The starting design is an antibody Fv modelled against a sporadic carbohydrate cluster protein (LIC12192 family) from an Acidiferrobacteraceae bacterium.

Target: MIGYRGYVSSRMFHGERVPQHVQNIVIRDYCNRKGLIYLLSATEYAMPDCYMMLEQVLNDIRQLKGIVFYSLLQLPSLRDDRKAIFERVIEHGQELHFSVESLSICEMGEIKRIEDILNVRTILPDTLYANSLAENL

Starting design: VH: EVQLQQSGPELVKPGASVKMSCKASGYTYTLILLHWNKQSHGKSLEWIGYINLDVGYTGYNHKFKGKATLTVDKSSSTAYMDVRTLTSEDSAVYYCGRRSISRSDYWGQGTTLTVSS VL: DVLMTQTPLSLPVSLGDQASISCRSSQTLLDLNGNNDLEWYLQKPGQSPKLLIYKGSNRASGVPDRFSGSGSGTDFTLKISRVEAEDLGVYYCFQSFEDPRTFGGGTKLEIK

A model of the two together, with the target as the first chain:
Amino acid sequence: MIGYRGYVSSRMFHGERVPQHVQNIVIRDYCNRKGLIYLLSATEYAMPDCYMMLEQVLNDIRQLKGIVFYSLLQLPSLRDDRKAIFERVIEHGQELHFSVESLSICEMGEIKRIEDILNVRTILPDTLYANSLAENL
Amino acid sequence: EVQLQQSGPELVKPGASVKMSCKASGYTYTLILLHWNKQSHGKSLEWIGYINLDVGYTGYNHKFKGKATLTVDKSSSTAYMDVRTLTSEDSAVYYCGRRSISRSDYWGQGTTLTVSS
Amino acid sequence: DVLMTQTPLSLPVSLGDQASISCRSSQTLLDLNGNNDLEWYLQKPGQSPKLLIYKGSNRASGVPDRFSGSGSGTDFTLKISRVEAEDLGVYYCFQSFEDPRTFGGGTKLEIK
């Protein structure tokens, strides 16, 4: 079955760690609302600047319709790494989704908008998911 | 270990073209943007552009658009740079390089291009 | 294009001295996430450049702690607390905030 791979992080985020089950609830809800087939999540290692699990998912991207991140903030910190991810996914006709932000990308023209949004603090609150987390916990 | 091996030095006449290479080897992430930089003798570096080694997308410094062309052979993990309509101002060392997710960088050893009558 | 201005152009030192190199950009390199897209490189004679500092102040892997980067926005400084012979060469600042990416003119660290 072709569908979307979730992506969750074990690392601290804005000084707090969002439990993986909370991240998965948010991803599952997003997929349900958008009519996406959710294939369960890959969990990234807790080491700083480690993206080994993300790379494994990207290596298998042709077997997926896309990747659903918990948050836009879980993309790699280096701009070149993000650009490489976007170009690979878009060239293969797949999608990237960001559950907390309710954003997606499937075209080259959207890369600048996503990068601008990533750089705007007012779109991404100081907590990982302040509104959703409070409602679900 | 990741290595970037560049082709050997080139001595060419004005007006000709040259194609130099940069081969990536060792364990790398498949998501690599390879950058090219020019360094004229005794001067600073100029960024030429990048190529995505996986899917071949490119971006160029406007100063080098039409002068340099970046391509990739994904099967051999080899990037190429064609520099056309050579003049003495093109004489330089050309580097390929990339940044690592692990907060380090990799540079080729450089390809020396000499444009001389 | 973002102009990167380094001072001084040449910095003669004695071994063990503190060294300070300045880099100024023609526009801010501070993104809205609070990151400065500014790197420092060292190029030793006959070698390729090597990354020392990224994001303005973070040391790259394997770089000794005598190297420190500071500054934000348009003004950046690289400091070497105790210069060793292996530190000699040309230092470049580099911005990756906006394409085309641009290097500073370089600062040659040499023994007086």

Binder residues carry H: or L: for the heavy or light chain, target residues have no prefix, and numbering is sequential along each chain. Structures and outcomes alike come from computation, not from an assay.

CDR-H1 and CDR-H2 lie along a highly charged target helix carrying D80, K83, E87, R88 and E91. CDR-L3 meets that helix around R79, CDR-H3 rests against Y51 and D81, and CDR-L1 reaches a second patch at N119 and V120. Each mutant is compared with its parent, the best design so far.

Taken on its own, L:Y54N is predicted to be binding-neutral. This framework tyrosine only grazes D49, and the smaller asparagine makes no lasting contact. L:L32 also slips off V120, at no apparent cost. The parent stays.

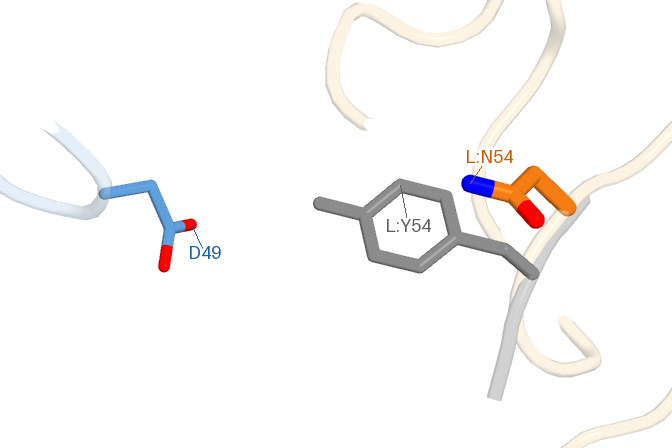
L:Y54N near D49, with the old side chain gray, the new one orange and target residues blue. Each close-up shows one of several predicted models, with close polar atoms joined by dashes; a bond that most other predictions lack is treated as absent in the text.

What H:L33Q does, in the prediction, is sharply reduce binding. The CDR-H1 leucine nestles against D80, K83 and A84, whereas the mutant cannot be placed reliably. Alanine and the carbon stem of lysine offer a greasy spot amid the charges, which probably suits a polar amide poorly.

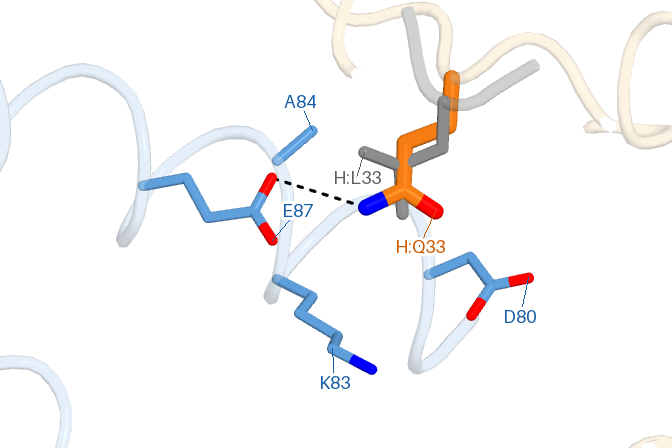
H:L33Q with D80, K83, A84 and E87.

Relative to the parent, H:Y50W is predicted to strongly disfavor complex formation. The CDR-H2 tyrosine leans on K83 and E87 and hydrogen-bonds to the latter. With tryptophan, no dependable pose emerges. The larger ring lacks the hydroxyl and may not fit the same space.

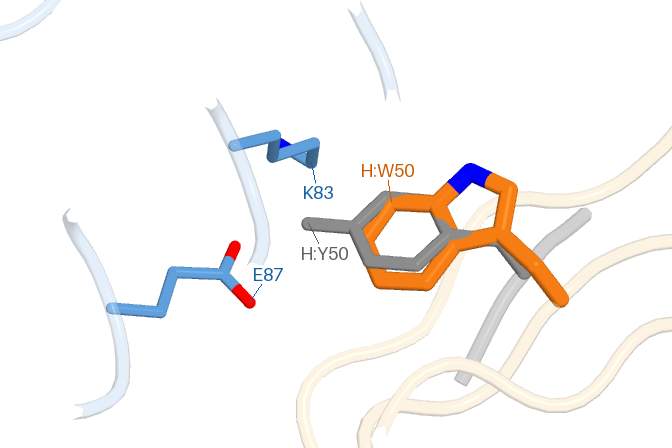
H:Y50W beside K83 and E87.

For H:D54E, the computed verdict is destabilizing for binding. The CDR-H2 aspartate forms a salt bridge with R88, but glutamate merely brushes it, and H:L31 loses its R88 contact too. Since the charge is unchanged, the extra methylene probably misplaces the carboxylate.

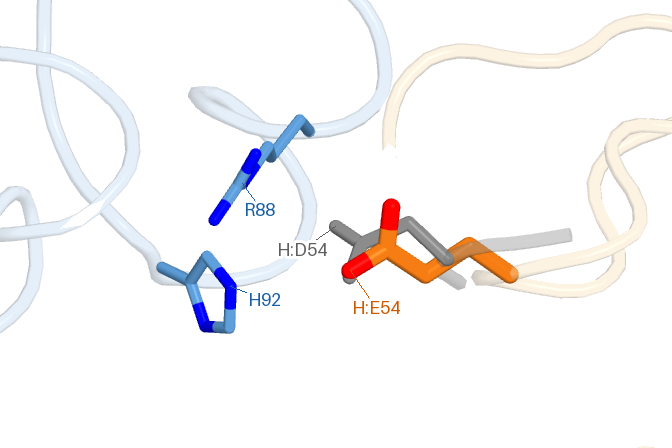
H:D54E with R88 and H92.

The next mutant modelled is L:N33V, and it appears to leave binding unaffected. The CDR-L1 asparagine has no regular partner on the target, while valine settles against T122. That added contact brings no clear benefit, and the substitution is not kept.

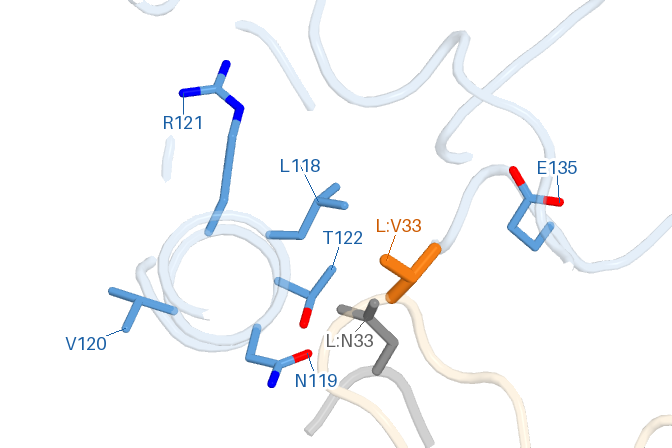
L:N33V near residues L118 through T122 and E135.

Predicted affinity after L:D31S stands level with the parent's. This CDR-L1 aspartate skims N119, and serine has no consistent contact, so the negative charge seems to matter little. The starting design remains the parent.

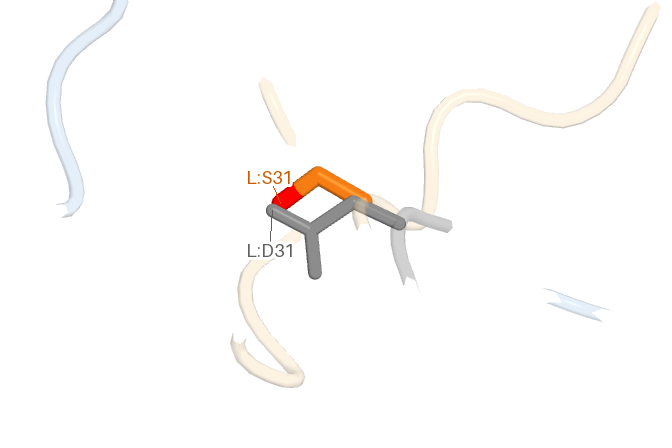
L:D31S, with the old binder laid onto the new pose and no target residue close enough to draw.

Taken together, H:S100M, L:Y54T and L:D99G are predicted to disfavor binding heavily. The first two positions sit at the margins, near L78 and D49, but L:D99 in CDR-L3 forms salt bridges with R79 and K83. Losing that carboxylate is a plausible cause, although the mutant has no trustworthy pose and the substitutions are not separated.

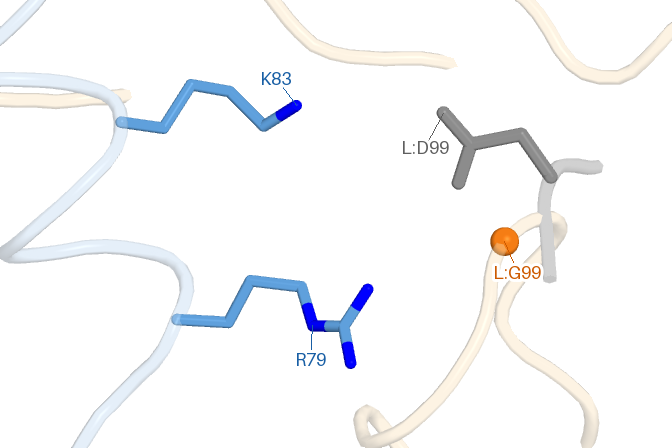
L:D99G with R79 and K83.

What H:Y50S, L:L32I and L:F97Y do as a group is greatly reduce predicted binding. In the parent, H:Y50 engages K83 and E87, L:L32 lies against N119 and V120, and L:F97 just reaches R79. The mutant's placement is uncertain. Given the tryptophan result, removing the tyrosine is a reasonable suspect, but the blame could be shared.

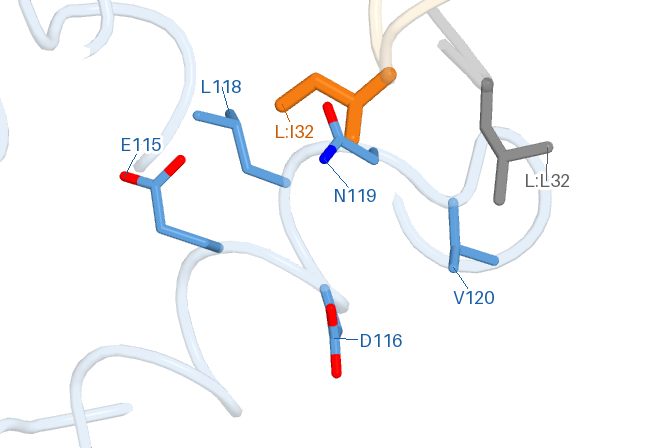
L:L32I near E115, D116, L118, N119 and V120, with the mutant laid onto the parent's pose.

Relative to the parent, L:D31Q is predicted to favor complex formation. Where aspartate only skimmed N119, glutamine hydrogen-bonds to it. The L:F97 backbone also bonds to N119 and L:K55 meets L78, while H:T30 and H:L31 let go of R88. Serine removed the charge without benefit, so the gain likely comes from glutamine's reach and amide group. This mutant becomes the parent.

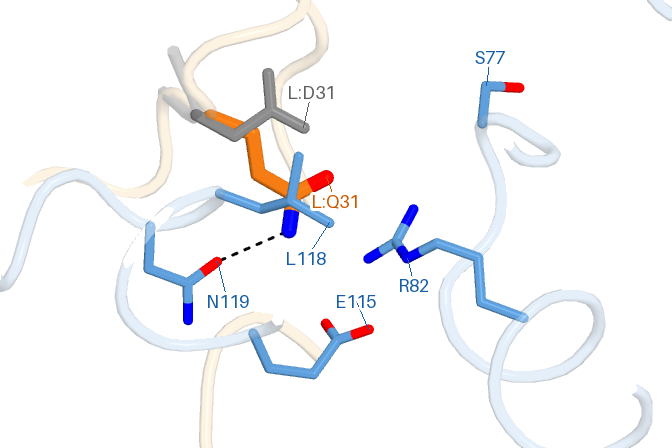
L:D31Q with S77, R82, E115, L118 and N119, the old binder laid onto the new pose.

For H:V55T, the computed verdict is neutral for binding. Valine and threonine share a branched shape, and either one rests against E91 from CDR-H2. The hydroxyl adds nothing evident, and valine stays.

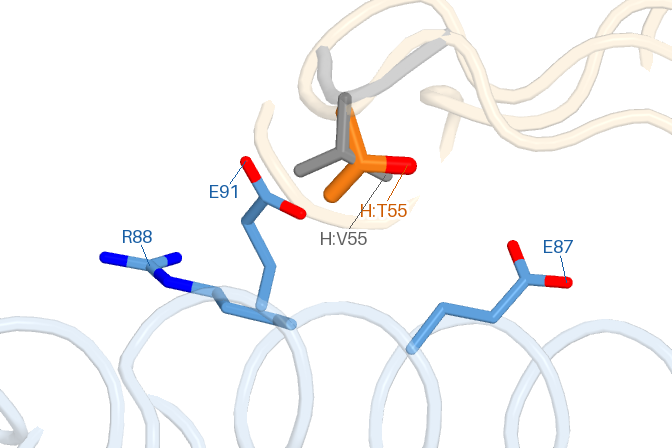
H:V55T beside E87, R88 and E91.

Modelled next are H:I101L, H:S102G and L:R101N, which together appear to enhance binding. In CDR-H3, leucine sits against E55 and D81, which isoleucine only grazes in the parent. Neither serine nor glycine at H:102 holds a contact.

In CDR-L3, L:R101 formed a salt bridge with D80 but also put positive charge close to R79 and K83. Asparagine only brushes R79, and the L:S96 backbone bond to R79 disappears. Less repulsion and closer packing may outweigh the lost bonds, though no single substitution can claim the credit. All three pass into the new parent.

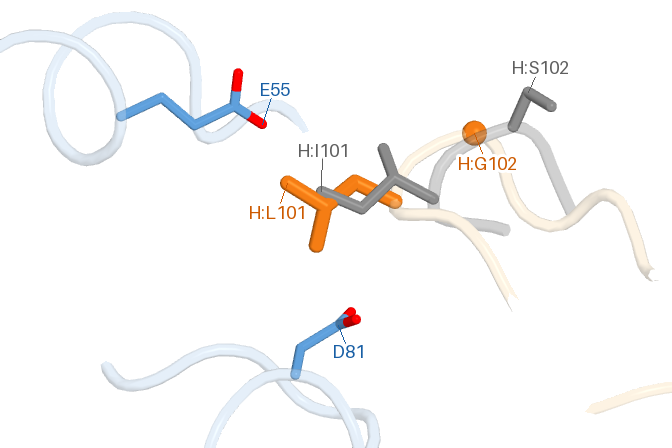
H:I101L and H:S102G with E55 and D81.

Predicted affinity after H:Y29F, L:Q31N and L:E98Q stands far below the parent's. Phenylalanine preserves the CDR-H1 contact with E55. L:Q31 touches the N119 patch only lightly in this parent, and the shorter asparagine just grazes S77 and R121. L:E98Q removes a salt bridge with R121, and the L:F97 backbone bond moves from N119 to R79. A loosened hold around N119 and R121 may explain the combined loss.

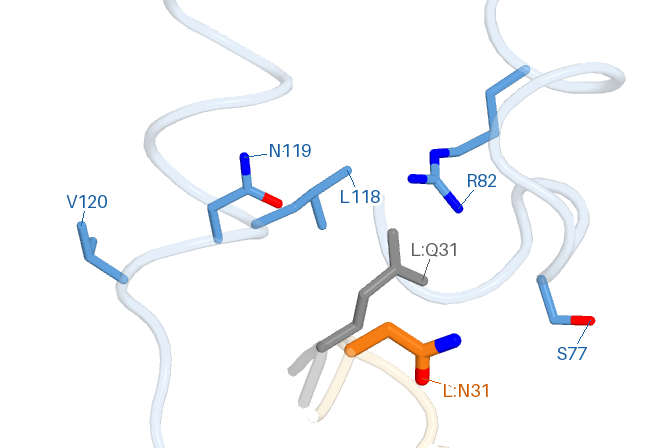
L:Q31N with S77, R82, L118, N119 and V120.

Taken on its own, L:L30M is predicted to be binding-neutral. The CDR-L1 leucine lies at the fringe of N119 and V120, and methionine barely reaches V120. L:Q31 gains a hydrogen bond to the S77 backbone without a clear payoff, so the parent is unchanged.

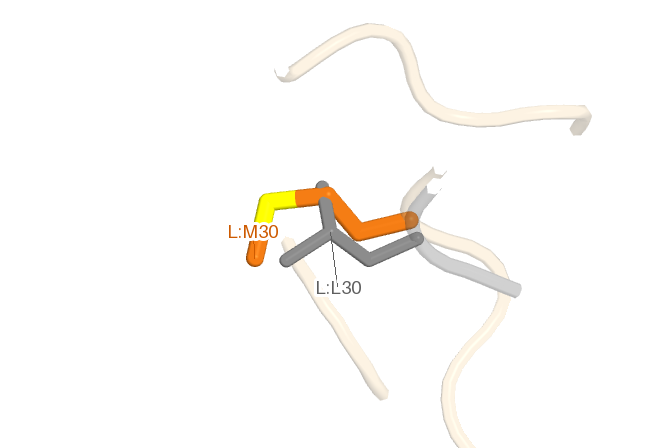
L:L30M, with no target residue close enough to draw.

What L:L30P does is reduce predicted binding. Proline makes only glancing contact with N119 and I123, but L:L32 loses both its packing against L73 and its backbone bond to L118, and H:H35 eases off D80. New contacts with S77 and R79 do not compensate. Since methionine is tolerated here, proline's constrained backbone probably reshapes the loop.

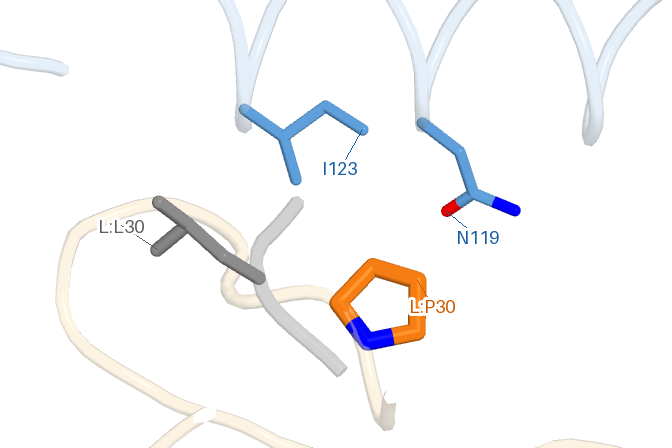
L:L30P near N119 and I123.

Relative to the parent, H:Y57H is predicted to leave complex formation unaffected. Histidine packs less against E91 but keeps the hydrogen bond to it, along with the contacts to E87 and M108. A smaller polar ring seems sufficient at this CDR-H2 position, though the parent keeps its tyrosine.

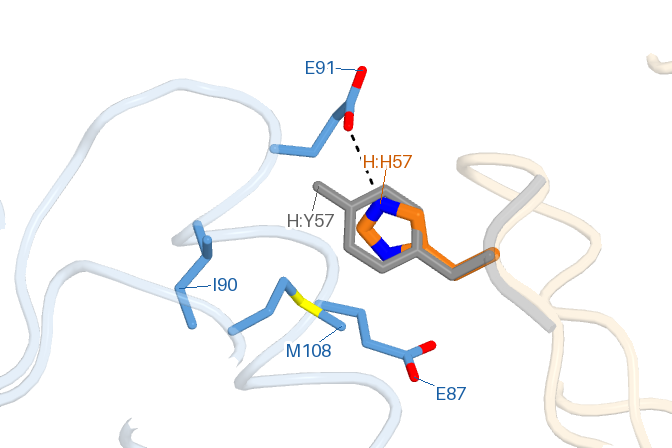
H:Y57H with E87, I90, E91 and M108.

For L:L32I alone, the computed verdict is neutral for binding. Isoleucine gives up L73 but still lies against L118 and V120 and retains the backbone bond to L118. This adds to the suspicion of H:Y50S in the earlier triple mutant, although that had a different parent. Leucine stays.

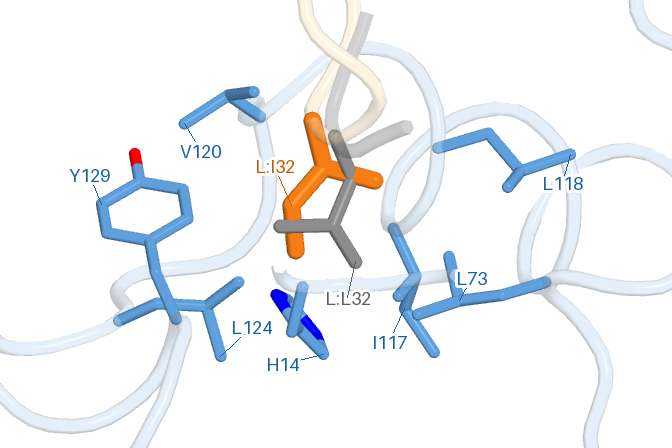
L:L32I among H14, L73, I117, L118, V120, L124 and Y129.

The best design overall carries L:D31Q, H:I101L, H:S102G and L:R101N. It is predicted to bind far better than the start, with moderate confidence in the modelled interface.

Final design: VH: EVQLQQSGPELVKPGASVKMSCKASGYTYTLILLHWNKQSHGKSLEWIGYINLDVGYTGYNHKFKGKATLTVDKSSSTAYMDVRTLTSEDSAVYYCGRRSLGRSDYWGQGTTLTVSS VL: DVLMTQTPLSLPVSLGDQASISCRSSQTLLQLNGNNDLEWYLQKPGQSPKLLIYKGSNRASGVPDRFSGSGSGTDFTLKISRVEAEDLGVYYCFQSFEDPNTFGGGTKLEIK

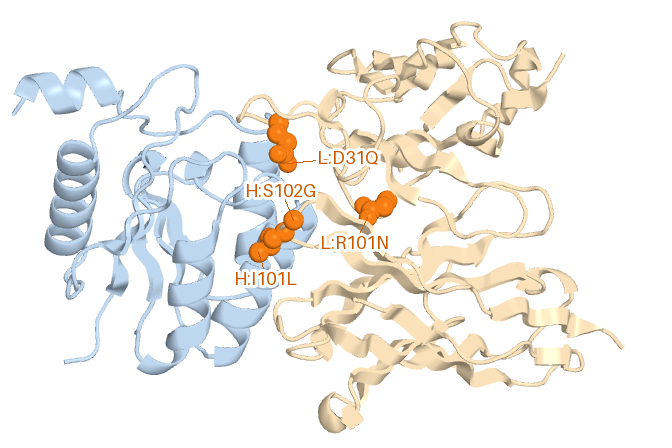
The final complex, with the target pale blue, the binder pale orange and side chains that differ from the start as orange spheres.

Along the target's charged helix, the predictions favor a close match in shape and chemistry: hydrophobic leucine at H:33 against K83 and A84, tyrosine at H:50 for E87, and the short aspartate at H:54 for R88. Toward E91 there is more latitude, with a small branched residue at H:55 and a hydrogen-bonding ring at H:57. Evidence from grouped substitutions also points to leucine at H:101 beside glycine at H:102, acids at L:98 and L:99 facing R121, R79 and K83, and a neutral residue at L:101.

At the patch from L118 to V120, the predictions favor glutamine at L:31 and an aliphatic residue at L:32 whose backbone can pair with L118. They argue against proline at L:30, glutamine at H:33, tryptophan at H:50 and even the slightly longer glutamate at H:54.